The starting design is a 67-residue minibinder with two helices lying against a DUF3291 domain-containing protein from Cyanobacteriota.

Target: MQSYHLAQFNIARMRAPLRDPIMATFVEQLEEINAIADQTPGFIWRLVGDDAIGATSIRPYEDDRWLINLSVWESIEALSNYVYRSQHGRSMQNRRDWFEKSNQATFVLWWIESGHIPTVEEAQIRLEQLRQHGTTPTAFTFRQPFPSPNQRSEV

Starting binder: MITLEELEKIFDKGFDALDALYEKILEFADETDDEEKVEELFEIFVKILNKLIRDRKELDLEILKNQ

Predicted structure:
Amino acid sequence: MQSYHLAQFNIARMRAPLRDPIMATFVEQLEEINAIADQTPGFIWRLVGDDAIGATSIRPYEDDRWLINLSVWESIEALSNYVYRSQHGRSMQNRRDWFEKSNQATFVLWWIESGHIPTVEEAQIRLEQLRQHGTTPTAFTFRQPFPSPNQRSEV
Amino acid sequence: MITLEELEKIFDKGFDALDALYEKILEFADETDDEEKVEELFEIFVKILNKLIRDRKELDLEILKNQ
Repeated sequence: MQSYHLAQFNIARMRAPLRDPIMATFVEQLEEINAIADQTPGFIWRLVGDDAIGATSIRPYEDDRWLINLSVWESIEALSNYVYRSQHGRSMQNRRDWFEKSNQATFVLWWIESGHIPTVEEAQIRLEQLRQHGTTPTAFTFRQPFPSPNQRSEV
Repeated sequence: MITLEELEKIFDKGFDALDALYEKILEFADETDDEEKVEELFEIFVKILNKLIRDRKELDLEILKNQ
């Protein structure tokens, strides 16, 4: 039986360049928050750039202000536990100081086969699918967490 | 009698209420030195969120079974 893992991708547009003093507290917290992810039950993998400060050196959009996060989790519950329980959740008040609000989706989930490592290009496609079509079995959010392919095939 | 569309709307309202709760916990966190209480509130929030996520997934599975 093929098992599946959950991929998660999100983007956020910085209000200033990463090296600007207003971003300093974000950068200081990032290594700790990512270490918490690494230790969270159900964590599998996350994208890390060349400078080893998360994925902050990876800039896949023409607009250089967009930062990305890409990670893989055993389940939706493992991901939600990390996203909301960690210091990451408490720093969201400061996130409005660091990041712009978006009028489009900036967070997408999808199922991948166990052992697959998603690419940034794959993740960008999934986010665009969500933006164009809303939630579907191939691109969704916590509000409509589609069952894995194994669960759907049992119908 | 409740329709599938009405159930979906109720779930959406539940997620909206959780978003509002999250914002209130953030406001409380800015106003207090009691980090232990703030952590308790986020743990309660996550528990409720995870249950809503599970129940929504179960609804979608039941819809698939009846198609």

Binder helix 1 sets D12, F15, D16 and D19 around target R143. Helix 2 runs from the target's helical surface around Y84 to its loop residues P145, P147 and R152. All structures and binding outcomes here are computed predictions, never measurements. Each variant is made from the best design so far, called the template.

## Variant 1: E39K+K57R

Binder E39 grazes target Q87, and K57 rests on target P147. The variant's predicted association is on par with the template's, so the template stays. R57 keeps P147 and adds a salt bridge to target E77, while K39 finds no steady partner. The extra charge pair brings no evident net gain.

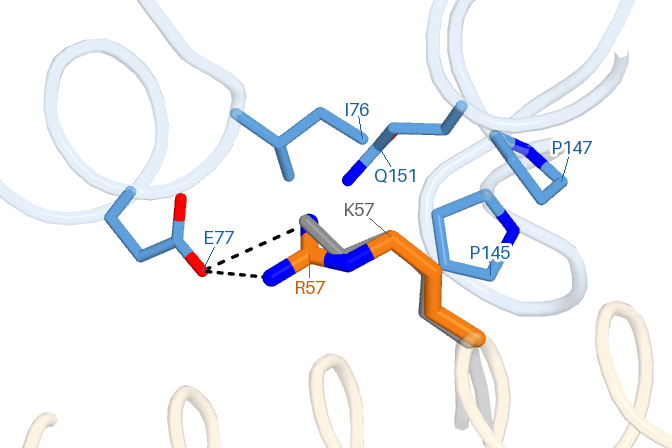
K57R near target E77 and P147, with the old side chain gray, the new one orange and target residues blue. The close-ups each come from a single predicted structure, whose polar contacts are dashed; the text goes by what most predictions agree on, which may be fewer bonds.

## Variant 2: D30E+E35I

Binder D30 brushes target Q93, and E35 forms a salt bridge with target R90. On predicted binding, the advantage goes to the template. The variant has no reliable placement. Isoleucine cannot pair with arginine, which may explain the loss, though D30E could contribute.

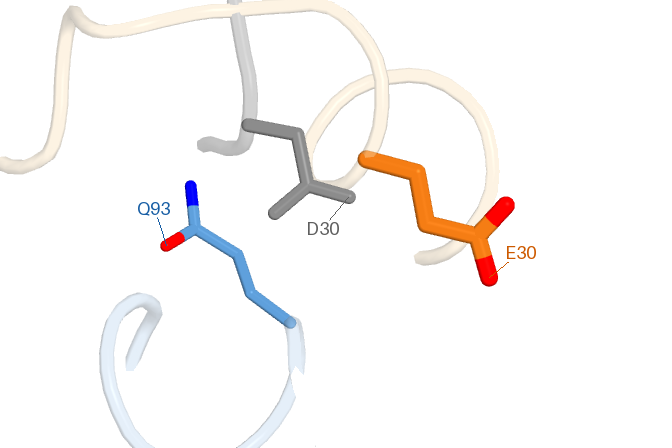
D30E beside target Q93.

## Variant 3: D12N+F45A

Binder D12 makes a backbone hydrogen bond with target R143, and F45 packs against target Y84. This variant likely loses to the template on binding. Its position is uncertain, and either removing a charge near the arginine or stripping an aromatic ring from Y84 could be responsible.

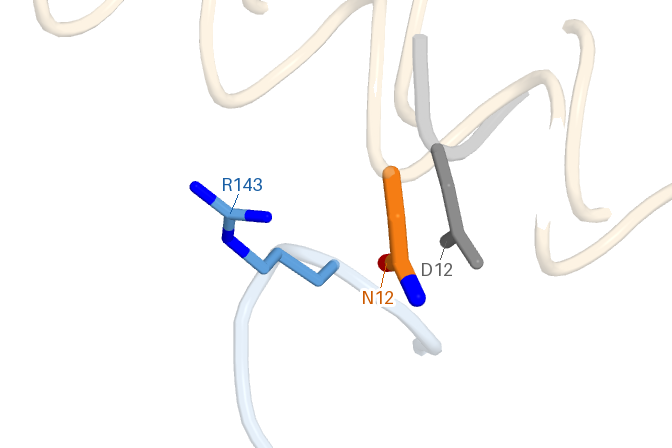
D12N beside target R143.

## Variant 4: E39P+R56L

Binder E39 grazes target Q87, while R56 lies against target Q144 and P145. The predicted association is heavily disfavored relative to the template, with no dependable binding geometry. Proline may distort helix 2, and leucine lacks arginine's reach and polar tip.

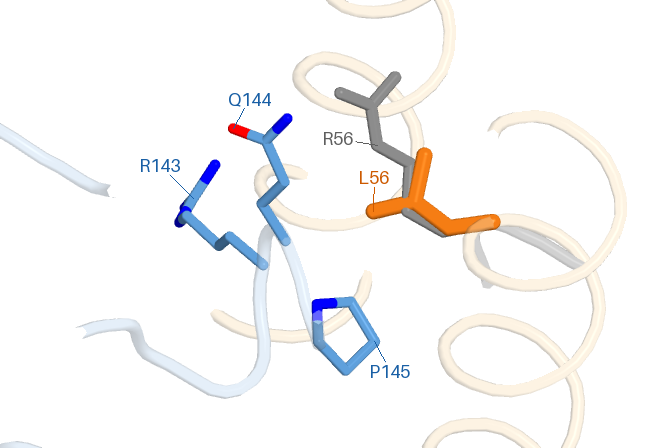
R56L, laid onto the earlier pose, with target R143, Q144 and P145.

## Variant 5: V38D+K57A

Binder V38 just reaches target R90, and K57 rests on target P147. The predicted advantage goes to the variant, which becomes the template.

D38 hydrogen-bonds to target H88, and A57 packs against target P145 and F146. Binder E39 gains a salt bridge to target R85 and Y22 a hydrogen bond to the target's Y84 backbone, although packing on target F142 is lost. The small alanine may let the helix settle against the loop, but the two substitutions share the credit.

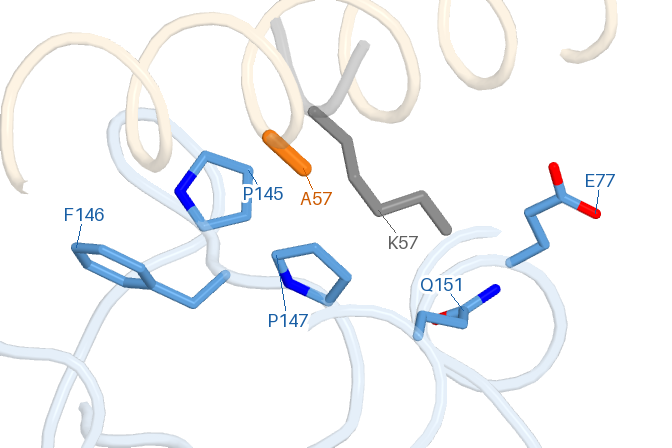
K57A near target P145, F146 and P147.

## Variant 6: E31R+R54G

Binder E31 has no steady target contact, while R54 pairs with target E77. The variant likely loses on binding by a wide margin, and cannot be placed reliably. Glycine removes the salt bridge and tends to destabilize helices, making it the more obvious suspect.

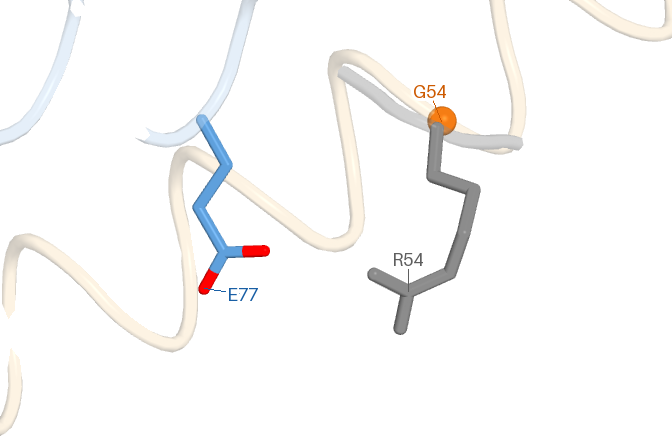
R54G beside target E77.

## Variant 7: F42Y+L49Y

Binder F42 packs against target Y84, R85 and H88, and L49 against Y84. The modelled association is strongly disfavored relative to the template.

Both tyrosines keep that packing and add hydrogen bonds, Y42 to the R85 backbone and Y49 to Y84. Farther along, binder A57 and D60 lose touch with target F146 and P145, respectively. The contacts don't fully explain the drop, though burying two hydroxyls may be costly.

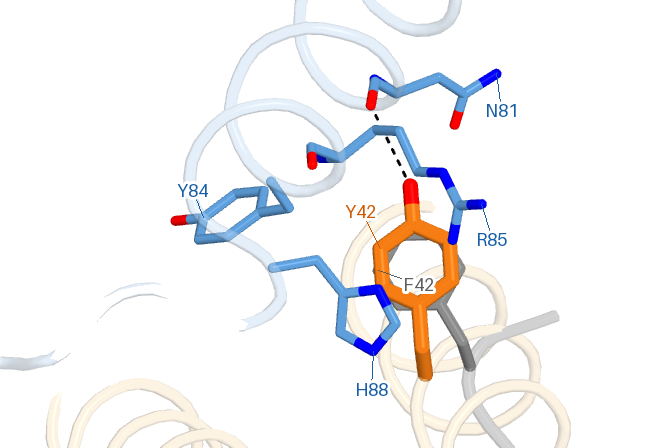
F42Y among target Y84, R85 and H88.

## Variant 8: V46P+R56E

Binder V46 lightly touches target N81, while R56 hydrogen-bonds to the target's R143 backbone and packs on P145. Predicted binding gives the template a large advantage. No trustworthy pose emerges. A mid-helix proline breaks backbone hydrogen bonding, and glutamate cannot replace arginine as a donor, so both are plausible causes.

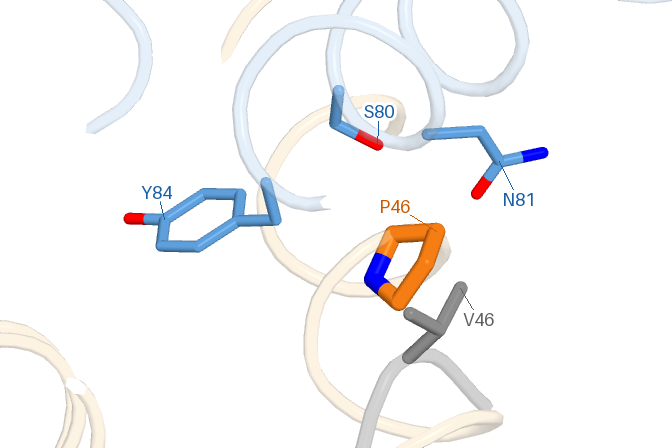
V46P, laid onto the earlier pose, with target S80, N81 and Y84.

## Variant 9: D16F+R56I

Binder D16 forms a salt bridge with target R143, whose backbone also bonds to binder R56. The variant likely loses heavily on binding, and its placement is unresolved. Two hydrophobic side chains replace polar partners of the same arginine, probably leaving it poorly satisfied.

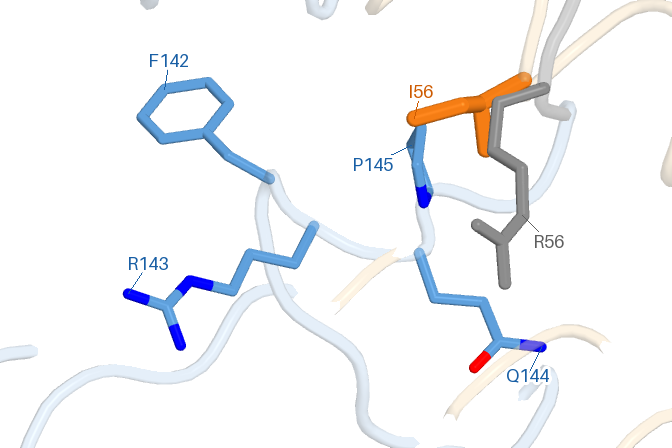
R56I near target R143, Q144 and P145.

## Variant 10: F42L+L61W

Binder F42 sits against target Y84, R85 and H88, and L61 against target P147 and R152. The variant's predicted association is favored, and it becomes the template.

W61 keeps both partners and adds packing and a backbone hydrogen bond at target S153. L42 now touches target S86, and binder D38 trades target H88 for a salt bridge with R90. A broad indole with a hydrogen-bond donor plausibly suits this loop, though its effect can't be separated from that of F42L.

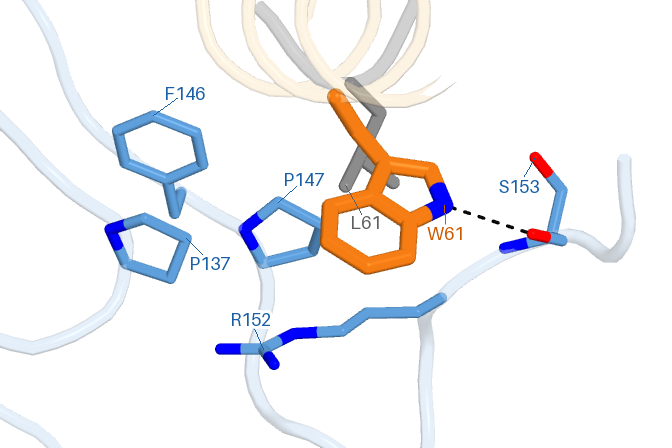
L61W among target P147, R152 and S153.

## Variant 11: F15Q+K65V

Binder F15 packs on target R143, while K65 hydrogen-bonds to target S153 and the E154 backbone and touches V155. The template holds a large predicted advantage. The variant lacks a credible pose, perhaps because it gives up both a ring against the arginine and a long donor at the target's tail.

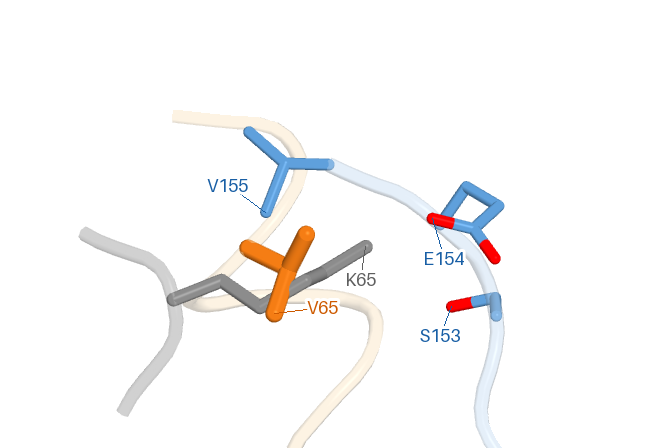
K65V, laid onto the earlier pose, with target S153, E154 and V155.

## Variant 12: N50E+R56E

Binder N50 hydrogen-bonds to target S80 and N81 and touches E77, while R56 lies on target Q144 and P145. This variant likely loses by a long way, with no settled placement. E50 may be repelled by target E77, and position 56 again loses its donor and positive charge.

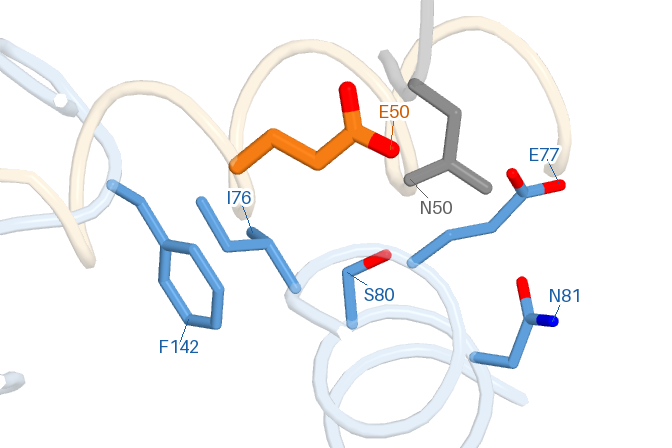
N50E, laid onto the earlier pose, with target E77, S80 and N81.

## Variant 13: E39Y+D60L

Binder E39 now only skims target R85, and D60 contacts target Q144 and F146. The computed association is sharply disfavored relative to the template, and the pose is unreliable. Leucine may be a poor neighbor for the polar Q144, or tyrosine may be too bulky at 39.

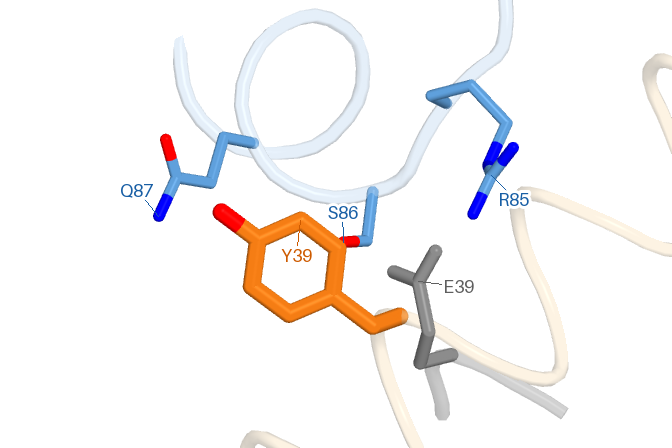
E39Y, laid onto the earlier pose, with target R85, S86 and Q87.

## Variant 14: D12E+R56L

Binder D12 has its backbone hydrogen bond with target R143, and R56 touches target Q144 and P145. Predicted binding favors the template by far.

E12 hardly reaches R143, and L56 retains only P145. Binder D60 also loses Q144 and F146, and the bridge from D38 to target R90 disappears. A loosened hold on the loop probably contributes.

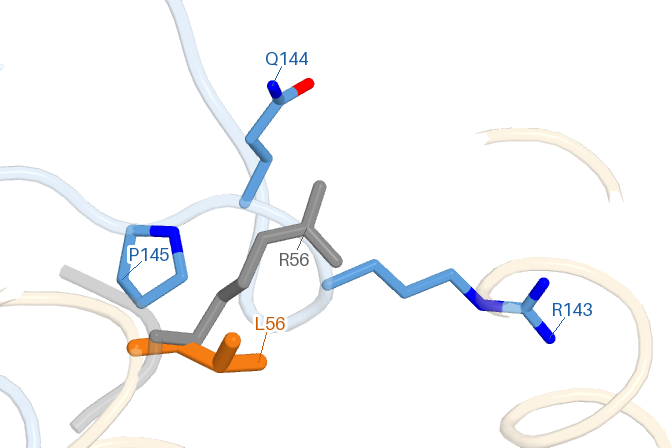
R56L near target R143, Q144 and P145.

## Variant 15: R56K+K65R

Binder R56 lies on target Q144 and P145, and K65 engages target S153, E154 and V155. The variant likely ties on binding, so the template stays.

K56 hydrogen-bonds to the target's R143 backbone and keeps P145, while R65 bonds to the E154 and V155 backbones. Some contacts elsewhere are exchanged, but long, positive donors appear tolerated at both positions.

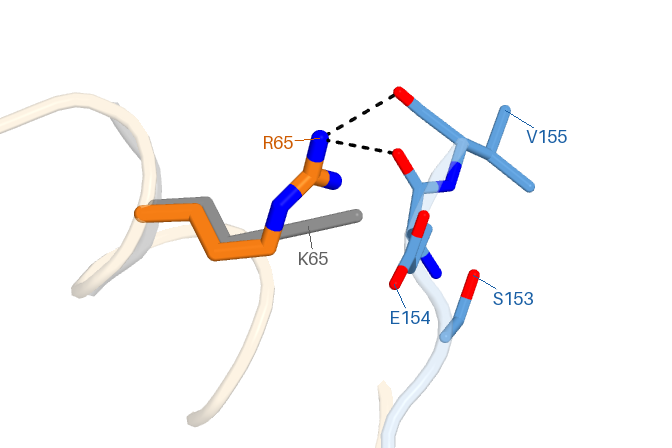
K65R alongside target S153, E154 and V155.

## Variant 16: D30H+V46I

Binder D30 brushes target Q93, and V46 packs on target N81, Y84 and R85. Predicted association is level with the template, which is retained.

H30 has no steady partner, and I46 keeps only R85. New contacts with target H88 may offset losses that include the hydrogen bond from binder N50 to target N81.

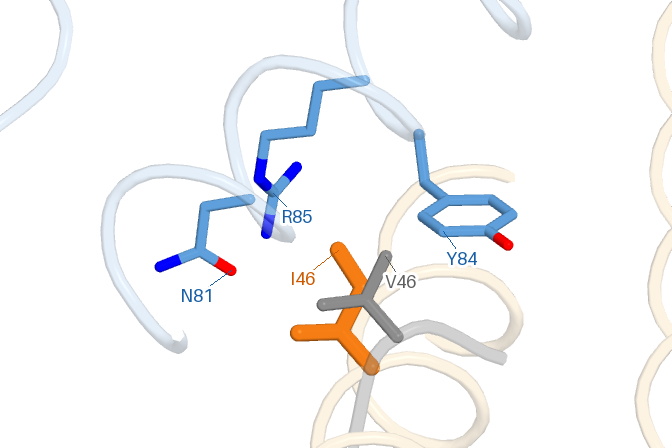
V46I near target N81, Y84 and R85.

## Variant 17: R56K+D60N

Binder R56 touches target Q144 and P145, and D60 touches target Q144 and F146. The predicted advantage goes to the variant, making it the template.

K56 and N60 both hydrogen-bond to Q144, N60 also bonds to the P145 backbone, and binder A57 gains target P147. Unlike aspartate, asparagine can donate to a backbone carbonyl. Since R56K tied when paired with K65R, D60N may matter more, but neither is tested alone.

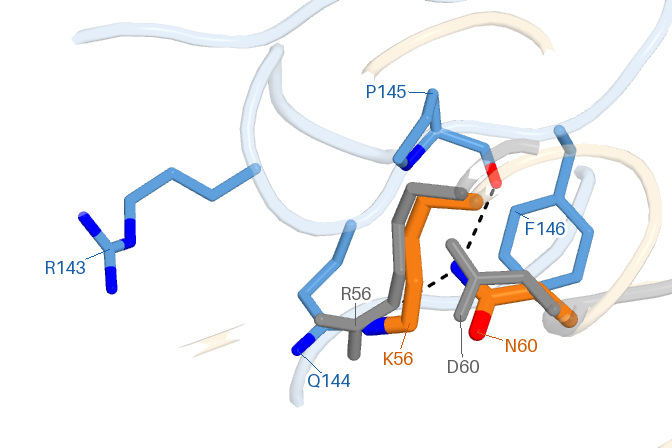
D60N+R56K along target Q144, P145 and F146.

## Variant 18: A17N+E43D

Binder A17 has no steady target contact, and E43 grazes target R85. The variant likely loses to the template by a large margin.

Neither new residue holds a contact, and binder V46 loses R85 while K65 gains target V155. These shifts hardly explain the drop. Both replacements favor helices less than the originals, which may matter.

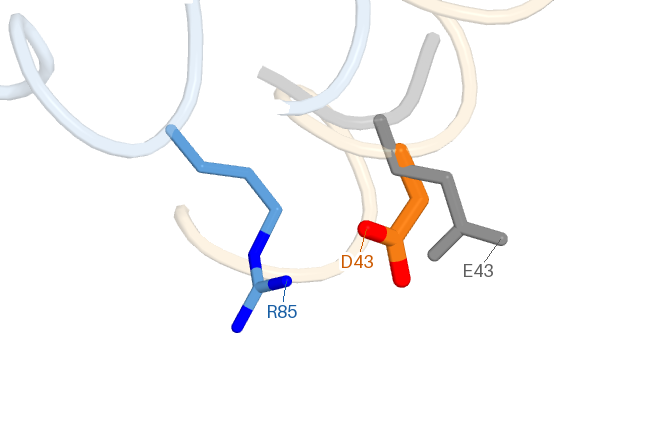
E43D beside target R85.

## Variant 19: L21A+E43D

Binder L21 makes no steady contact with the target, and E43 skims target R85. The predicted association is disfavored relative to the template.

D43 forms a salt bridge with R85 this time, while A21 has no steady partner. The contacts don't account for the loss, though a smaller residue at 21 might weaken the binder's own packing.

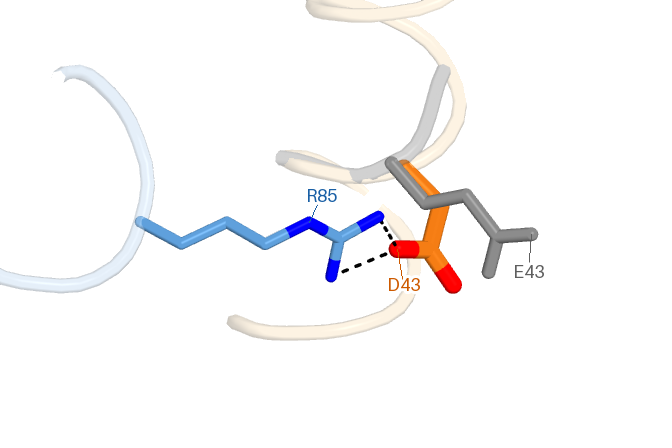
E43D next to target R85.

## What the target wants

The best design is variant 17, carrying V38D+F42L+R56K+K57A+D60N+L61W. It is predicted to bind far better than the start, with a confidently modelled interface.

Final binder: MITLEELEKIFDKGFDALDALYEKILEFADETDDEEKDEELLEIFVKILNKLIRDKAELNWEILKNQ

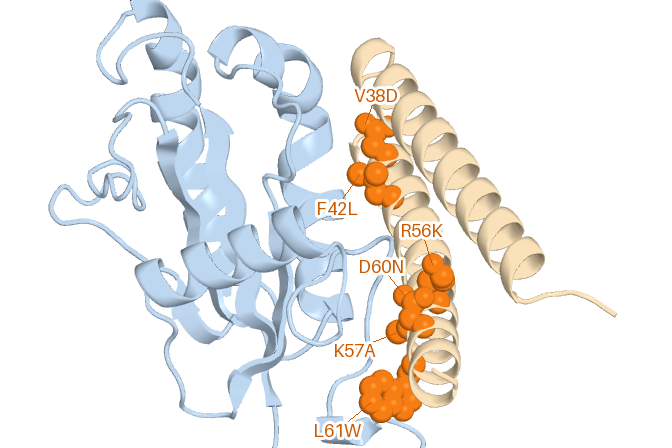
The final complex, with the target pale blue, the binder pale orange and side chains that differ from the start as orange spheres.

The predictions favor surrounding target R143 with binder aspartates at 12, 16 and 19 and a phenylalanine at 15. Against the target's helical surface, they favor Y22, F45 and L49 around Y84, a modest hydrophobic side chain at 46, and a neutral amide at 50 for S80. Binder I53 packs on target I76, F142 and P145, while binder R54 and E39 pair with target E77 and R85, respectively.

Along the target's loop from Q144 to E154, the favored pattern is lysine or arginine at 56, alanine at 57, asparagine at 60, tryptophan at 61 and a long, positive donor at 65. Because substitutions come in pairs, these individual preferences remain inferences.

The predictions argue against hydrophobic or acidic residues at 56, proline or glycine within helix 2, tyrosines at both 42 and 49, and aspartate at 43. An added salt bridge or hydrogen bond does not by itself ensure better predicted binding.